The target is a MoaD/ThiS family protein from Cytophagia.

Target sequence: MSIYTVLLFGITRDLLKEKSISLELTEPPTASDLLKHLKSSYPALQNLPSLRLAANHQFPEAEDLILPGMEIALIPPVSGG

Starting minibinder sequence: PSEEEERAARVMRRLVQNVLEKMEESEEAAEIRKALKEEGPEERFERMLDTLLRLLEEQRRRAREAQQ

Every structure and every shift in binding described here is a prediction, not a measurement.

Round 1 gives the binder glutamate in place of Gln17 and leucine in place of Glu42. The predicted effect on binding is roughly neutral, so the starting design remains the best so far. Position 17, in helix 1, makes no steady contact either way. In helix 3, Leu42 rests against the target's Phe9 as the glutamate does, but cannot form its salt bridge to the target's Arg13. The binder's Val11 also gains contact with the target's His57, so gains and losses may cancel.

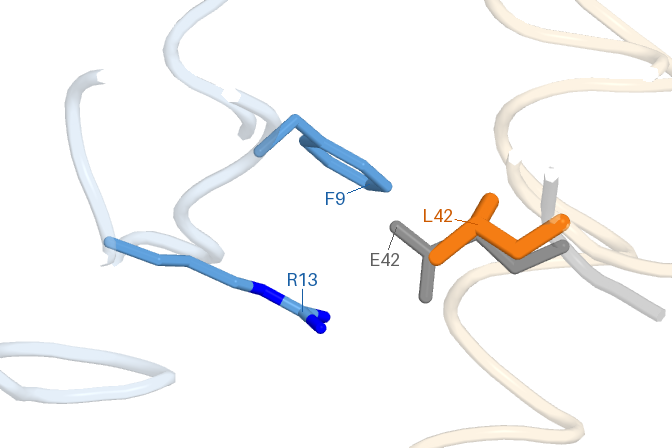
Leucine in place of Glu42, with the old side chain gray, the new one orange and the target's Phe9 and Arg13 blue. In every panel, a dashed line is a polar contact in that particular model; the text follows the consensus of the predictions, so the two can differ.

Round 2 puts lysine in place of Arg10 and tryptophan in place of Glu57. This variant is expected to bind less tightly than the best design so far and is dropped. Helix 1 loses the salt bridge from Arg10 to the target's Glu71, and helix 3 loses the one from Glu57 to the target's Arg52. Neither replacement finds a lasting contact, which probably leaves those losses uncompensated.

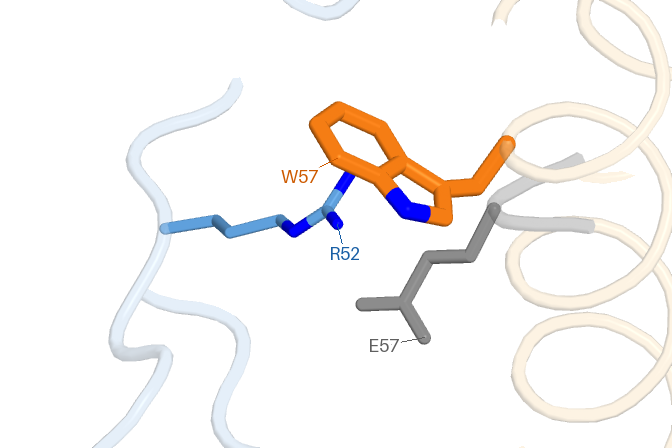
Tryptophan in place of Glu57, shown with the target's Arg52.

Round 3 tries lysine in place of Glu42 and arginine in place of Glu46, both in helix 3. Relative to the best design so far, the pair greatly weakens the predicted association and is discarded. No reliable bound arrangement emerges. A plausible cause is repulsion, since both acidic residues turn positive on the stretch of helix that pairs with the target's Arg13.

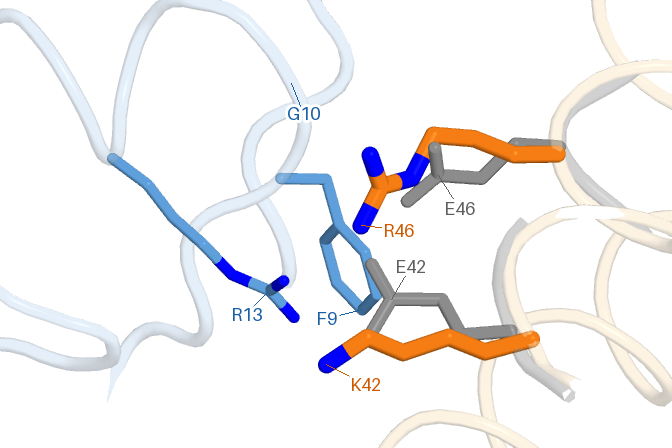
Lysine in place of Glu42 and arginine in place of Glu46, overlaid on the earlier pose with the target's Phe9, Gly10 and Arg13.

Round 4 has leucine in place of Arg14 and aspartate in place of Glu57. Judged against the best design so far, its predicted hold is firmer, and both changes are carried forward. In helix 1, Leu14 lies against the target's His57 just as the arginine does, while the shorter Asp57 still pairs with the target's Arg52. The partners are unchanged, so the contacts do not reveal which change helps.

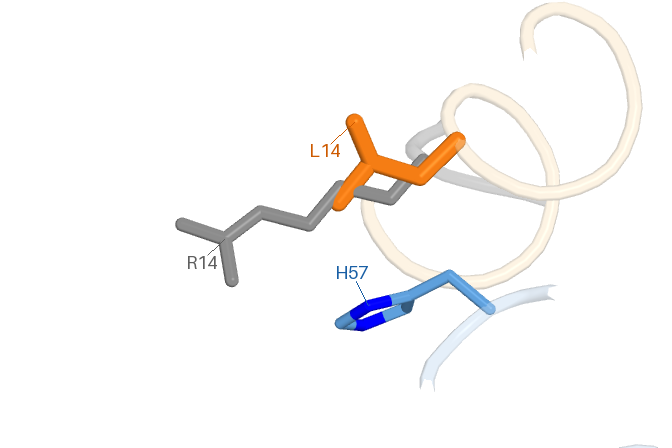
Leucine in place of Arg14, beside the target's His57.

Round 5 brings alanine in place of Val11, histidine in place of Leu14 and serine in place of Glu46. The computed effect on binding is strongly destabilizing, and none is kept. Val11, in helix 1, sits against the target's Phe9, His57 and Glu71, whereas alanine only grazes that phenylalanine. His14 retains contact with the target's His57, and position 46 is marginal before and after. Lost packing at position 11 is the likeliest cause, though it is not tested alone.

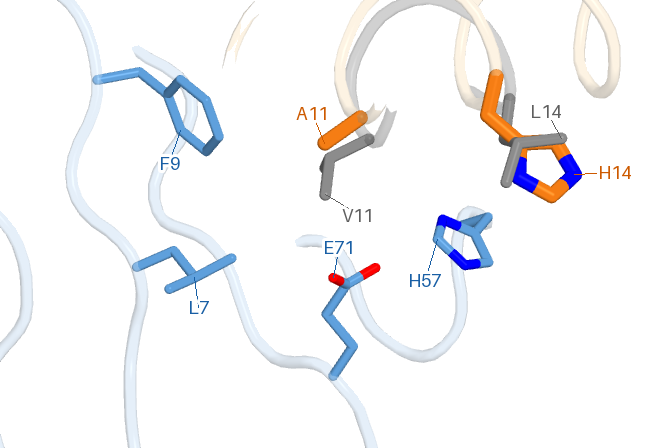
Alanine in place of Val11 and histidine in place of Leu14, with the target's Leu7, Phe9, His57 and Glu71.

Round 6 puts isoleucine in place of both Met12 and Val19 in helix 1. The variant is expected to bind less tightly than the best design so far and is set aside. Ile19 keeps valine's contact with the target's Phe59. Met12 spans the target's Phe9 and Ile75, but the shorter, branched Ile12 reaches only the former. That lost reach may matter, as may the disappearance of a salt bridge between the binder's Glu4 and the target's Lys19.

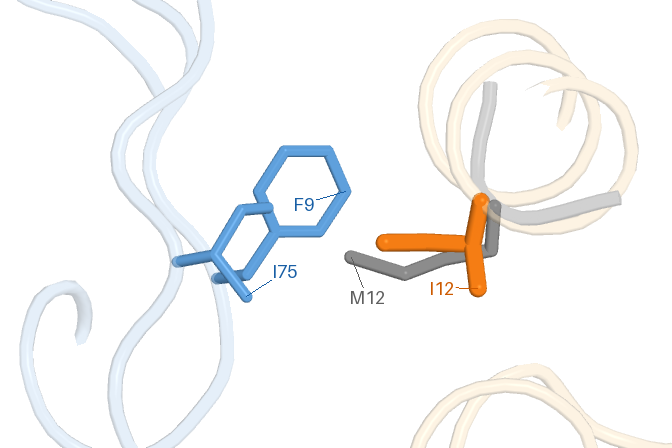
Isoleucine in place of Met12, with the target's Phe9 and Ile75.

Round 7 tests valine in place of Leu15 and arginine in place of Val19. Relative to the best design so far, the modelled association is far weaker, and the variant is dropped. It has no dependable pose to inspect. Beforehand, Leu15 in helix 1 nestles among the target's Ala54, His57, Gln58, Phe59 and Ile75, with Val19 touching the same phenylalanine. Shrinking one side chain and charging the other probably spoils this largely nonpolar fit.

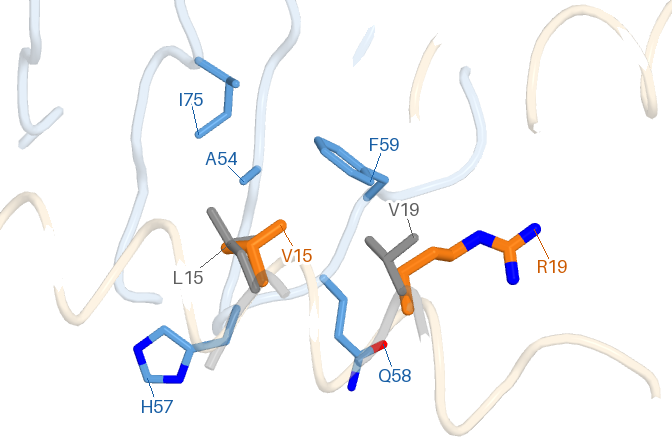
Valine in place of Leu15 and arginine in place of Val19, with the target's Ala54, His57, Gln58, Phe59 and Ile75.

Round 8 introduces leucine in place of both Asn18 and Asp50, and phenylalanine in place of Asp57. Judged against the best design so far, the predicted hold is much looser, so the changes are discarded. The variant cannot be placed on the target with confidence. Nonpolar side chains cannot reproduce Asn18's hydrogen bond to the backbone of the target's His57, or Asp57's salt bridge to its Arg52. Those losses may outweigh anything Leu50 offers near the target's Val78.

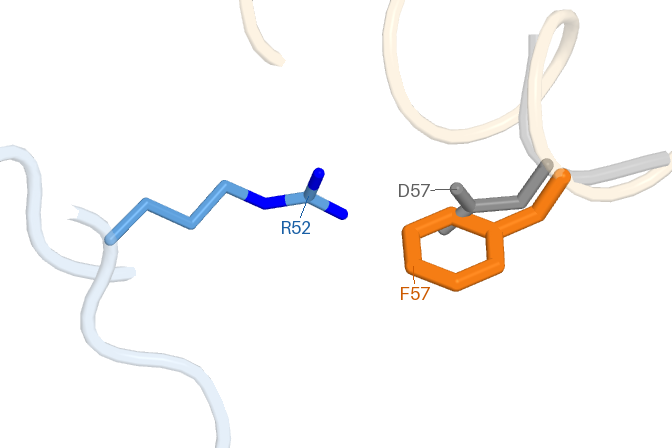
Phenylalanine in place of Asp57, overlaid on the earlier pose with the target's Arg52.

Round 9 alters helix 1, with glutamine in place of both Glu4 and Leu15, and tyrosine in place of Leu14. The combination is predicted to destabilize binding severely and is not kept. With no trustworthy pose, the cause is uncertain. Gln15 would put a polar amide where leucine meets the target's Phe59 and Ile75, Gln4 lacks the charge that pairs with its Lys19, and Tyr14 adds bulk beside its His57.

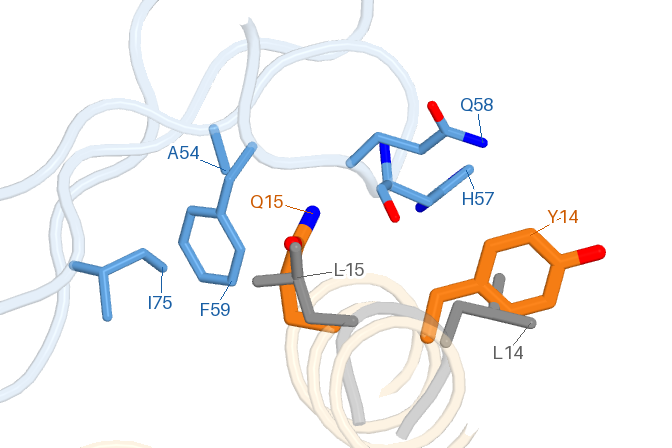
Glutamine in place of Leu15 and tyrosine in place of Leu14, with the target's Ala54, His57, Gln58, Phe59 and Ile75.

Round 10 has histidine in place of Arg7, glutamate in place of Leu53 and tyrosine in place of Arg60. It is expected to bind less tightly than the best design so far and is dropped. Position 7 exchanges packing against the target's Leu7 for a hydrogen bond to its Glu71, and position 60 stays unengaged. In helix 3, Leu53 leans on the target's Arg52 and Phe59, whereas Glu53 forms a salt bridge with that arginine and touches the target's Val78. The binder shifts, gaining some packing through its Phe45 and Leu49, but its Met12 and Glu42 leave the target's Phe9 and the bridge to the target's Arg13 breaks. The new contacts apparently do not repay the losses.

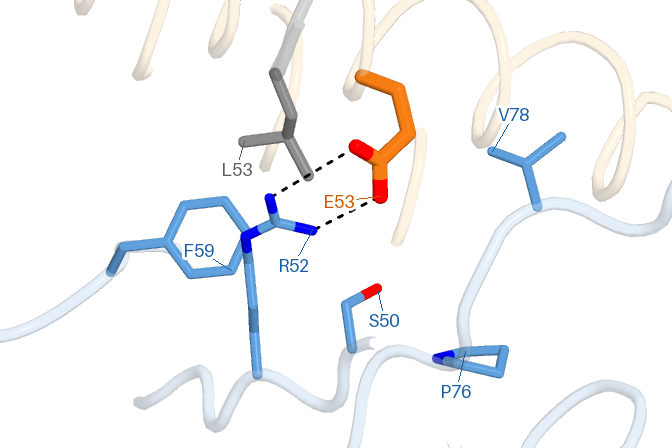
Glutamate in place of Leu53, with the target's Ser50, Arg52, Phe59, Pro76 and Val78.

Round 11 puts methionine in place of Leu15 and lysine in place of Leu49. Relative to the best design so far, this sharply weakens the predicted association, and neither change is retained. No convincing bound pose is found. The two leucines meet the target's Phe59 from helices 1 and 3, so a charge beside that ring may be costly, although the more flexible methionine could also contribute.

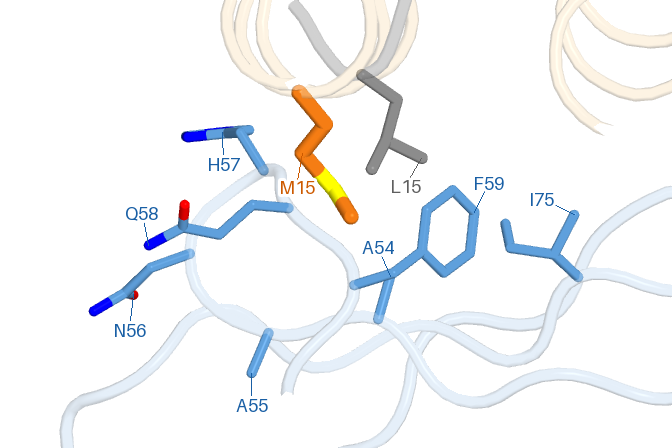
Methionine in place of Leu15, overlaid on the earlier pose with the target's Ala54 through Phe59 and Ile75.

Round 12 tries serine in place of Pro1 and isoleucine in place of Leu15. Judged against the best design so far, the modelled hold is firmer, and both changes are carried forward. Position 1, at the chain's tip, has no stable contact in either form. Of leucine's partners, Ile15 keeps only the target's His57 and Phe59, while the binder's Val11 now reaches the target's Leu7. Isoleucine may let helix 1 seat differently, but the contacts alone do not explain the gain.

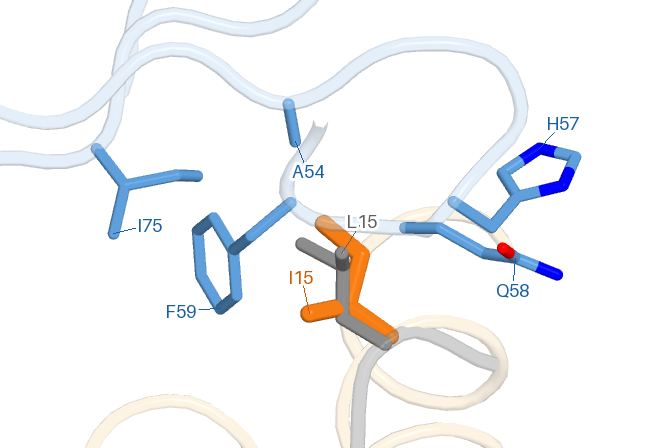
Isoleucine in place of Leu15, with the target's Ala54, His57, Gln58, Phe59 and Ile75.

Round 13 brings valine in place of Leu36 in helix 2, with glycine in place of Glu43 and alanine in place of Leu55 in helix 3. The predicted effect on binding is destabilizing, and the set is discarded. None of these positions steadily touches the target, yet the binder's Glu42 loses the target's Phe9 and Arg13, while its Glu4 gains packing against the target's Lys19. Smaller side chains and a flexible glycine may unsettle the helices that present the binding face.

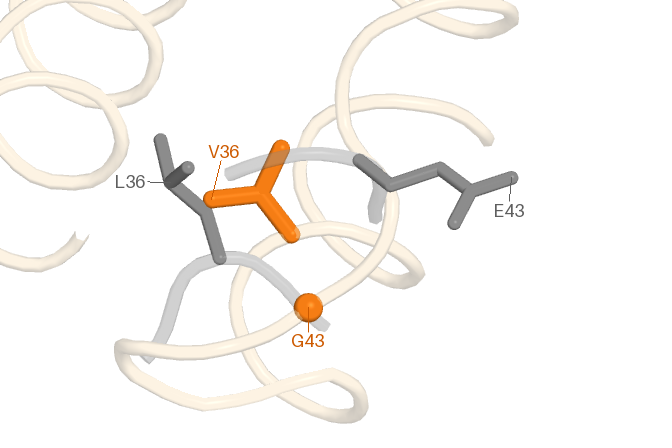
Valine in place of Leu36 and glycine in place of Glu43, with no target residue near enough to draw.

Round 14 has alanine in place of Glu3 and, again, leucine in place of Glu42. The variant is expected to bind about as well as the best design so far and is not adopted. Position 3 has no steady partner. Leu42 keeps the target's Phe9 and releases its Arg13. The binder's Glu5 now pairs with the target's Arg13 and Lys19, and the binder's Glu46 hydrogen-bonds to the backbone of the target's Gly10, perhaps making up the difference.

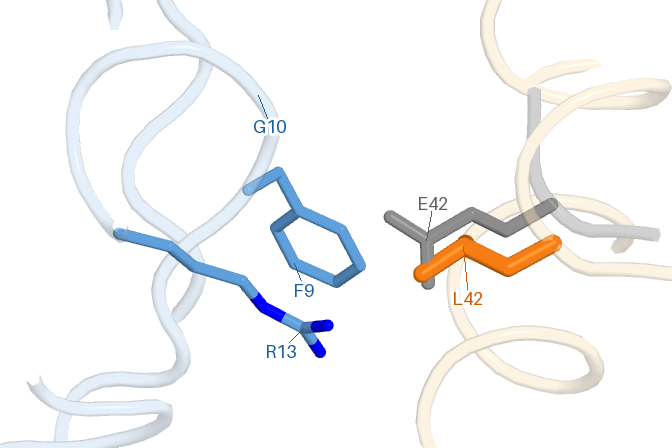
Leucine in place of Glu42, with the target's Phe9, Gly10 and Arg13.

Round 15 tests valine in place of Leu20, arginine in place of Lys34 and glycine in place of Glu38. Relative to the best design so far, they weaken the computed association and are dropped. The sites lie in helix 1, helix 2 and a loop, respectively, all without steady target contact. Even so, the binder's Arg7 leaves the target's Leu7, and the binder's Glu42 loses the target's Phe9 and Arg13, suggesting an indirect effect through the fold.

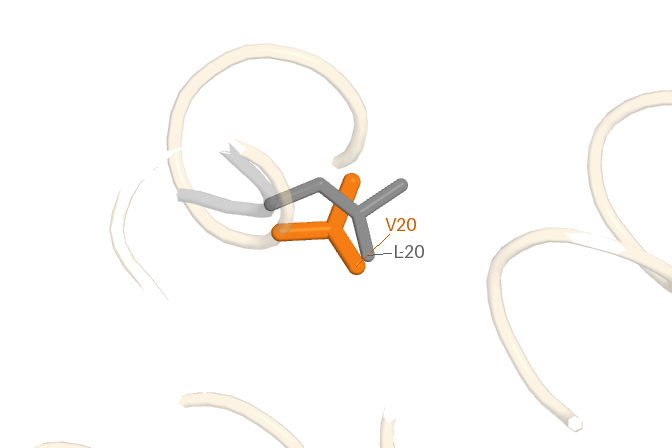
Valine in place of Leu20, with no target residue close enough to show.

Round 16 puts glycine in place of Arg7 and valine in place of Leu53. Judged against the best design so far, the predicted hold is looser, and neither is kept. Glycine forfeits arginine's packing against the target's Leu7 and its salt bridge to the target's Glu71. Val53 still touches the target's Arg52 and adds its Phe59. Along helix 1, some contacts form, but Val11 loses the target's Glu71 and Ile15 loses the target's Phe59. The missing arginine is a plausible cause, though the two changes are not separated.

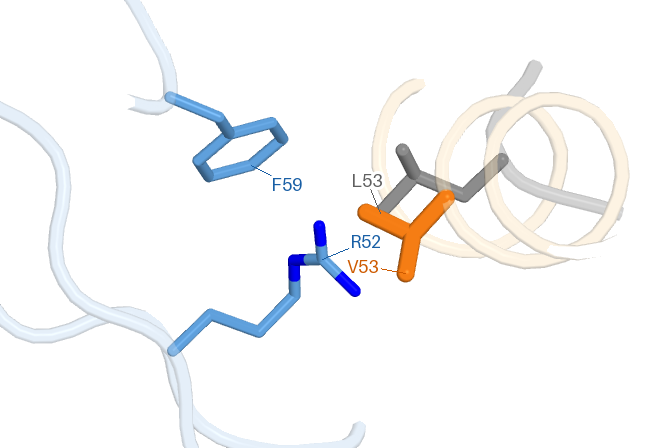
Valine in place of Leu53, with the target's Arg52 and Phe59.

Round 17 combines glutamate in place of Leu14 with leucine in place of both Glu42 and Phe45. The predicted effect on binding is stabilizing, and all three are carried forward. Glu14 stays against the target's His57, Leu42 keeps the target's Phe9 but not its Arg13, and position 45 has no steady contact. The binder's Glu5 and Glu46 gain the same partners as in round 14, while its Arg10 loses the bridge to the target's Glu71. Because those gains bring no clear benefit in round 14, Glu14 or Leu45 probably contributes in a way the contacts do not show.

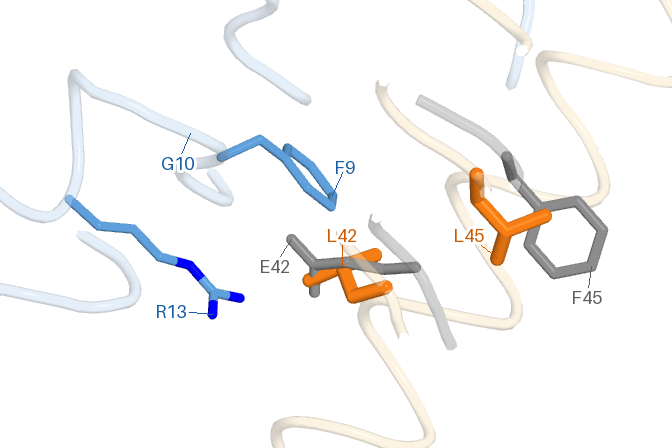
Leucine in place of both Glu42 and Phe45, with the target's Phe9, Gly10 and Arg13.

Round 18 restores glutamate in place of Leu42 and adds alanine in place of Arg47, also in helix 3. This variant is expected to bind less tightly than the best design so far and is discarded. Glu42 touches the target's Phe9 and regains its Arg13, but the binder's Glu5 loses that arginine, so one salt bridge seems merely to replace another. Position 47 only brushes the target's Val78 either way. The contacts leave open which change causes the decline.

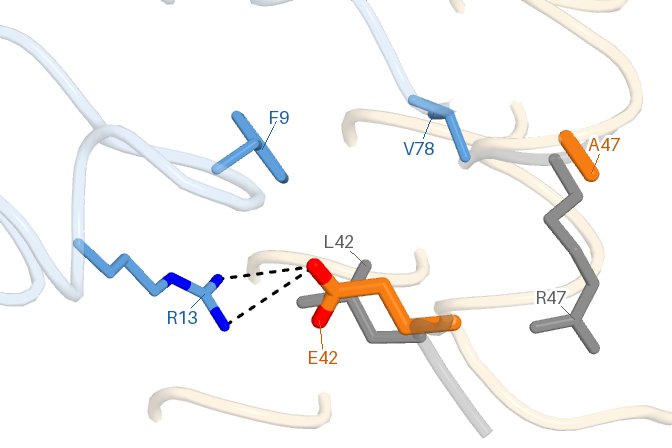
Glutamate in place of Leu42 and alanine in place of Arg47, with the target's Phe9, Arg13 and Val78.

The best design overall comes from round 17. It differs from the start by Ser1, Glu14, Ile15, Leu42, Leu45 and Asp57, and is predicted to bind far better, with a confidently modelled interface.

Final sequence: SSEEEERAARVMREIVQNVLEKMEESEEAAEIRKALKEEGPLERLERMLDTLLRLLDEQRRRAREAQQ

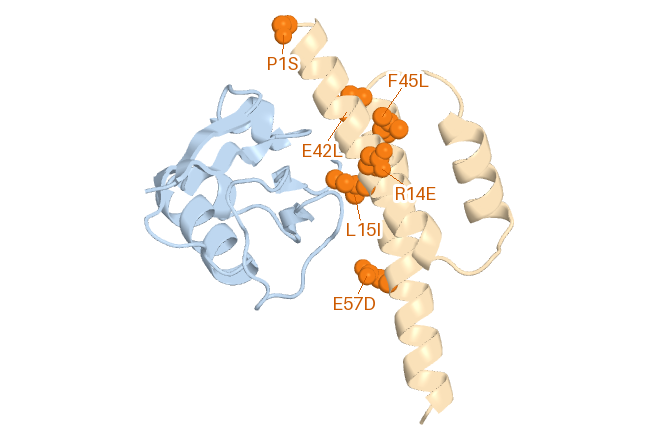
The whole final complex, with the target pale blue, the binder pale orange and side chains that differ from the start as orange spheres.

The predictions favor a binder whose helices 1 and 3 lay nonpolar side chains over the target's Phe9 and Phe59. The binder's Ala8, Met12 and Leu42 cover the first ring, although glutamate can also pack at position 42. Its Ile15, Val19, Leu49 and Leu53 surround the second, and its Val11 meets the target's Leu7 and Glu71. Position 15 fares best with isoleucine or leucine. Position 14, against the target's His57, accepts either leucine or glutamate.

Around this core, the favored design matches the target's charges and backbone. Acidic Glu5 pairs with the target's Arg13 and Lys19, acidic Asp57 with the target's Arg52, and basic Arg7 with the target's Glu71. The binder's polar Asn18 and Glu46 hydrogen-bond to the target's backbone at His57 and Gly10, respectively.

Since every round combines changes, the things to avoid are inferences. The predictions disfavor variants with positive charge at binder positions 42 and 46, polar or charged residues around the target's Phe59, shortened side chains at binder positions 7, 11 or 12, or an aromatic ring replacing the acid at position 57. They also disfavor trimming the binder's leucines and introducing glycine together, even away from the interface.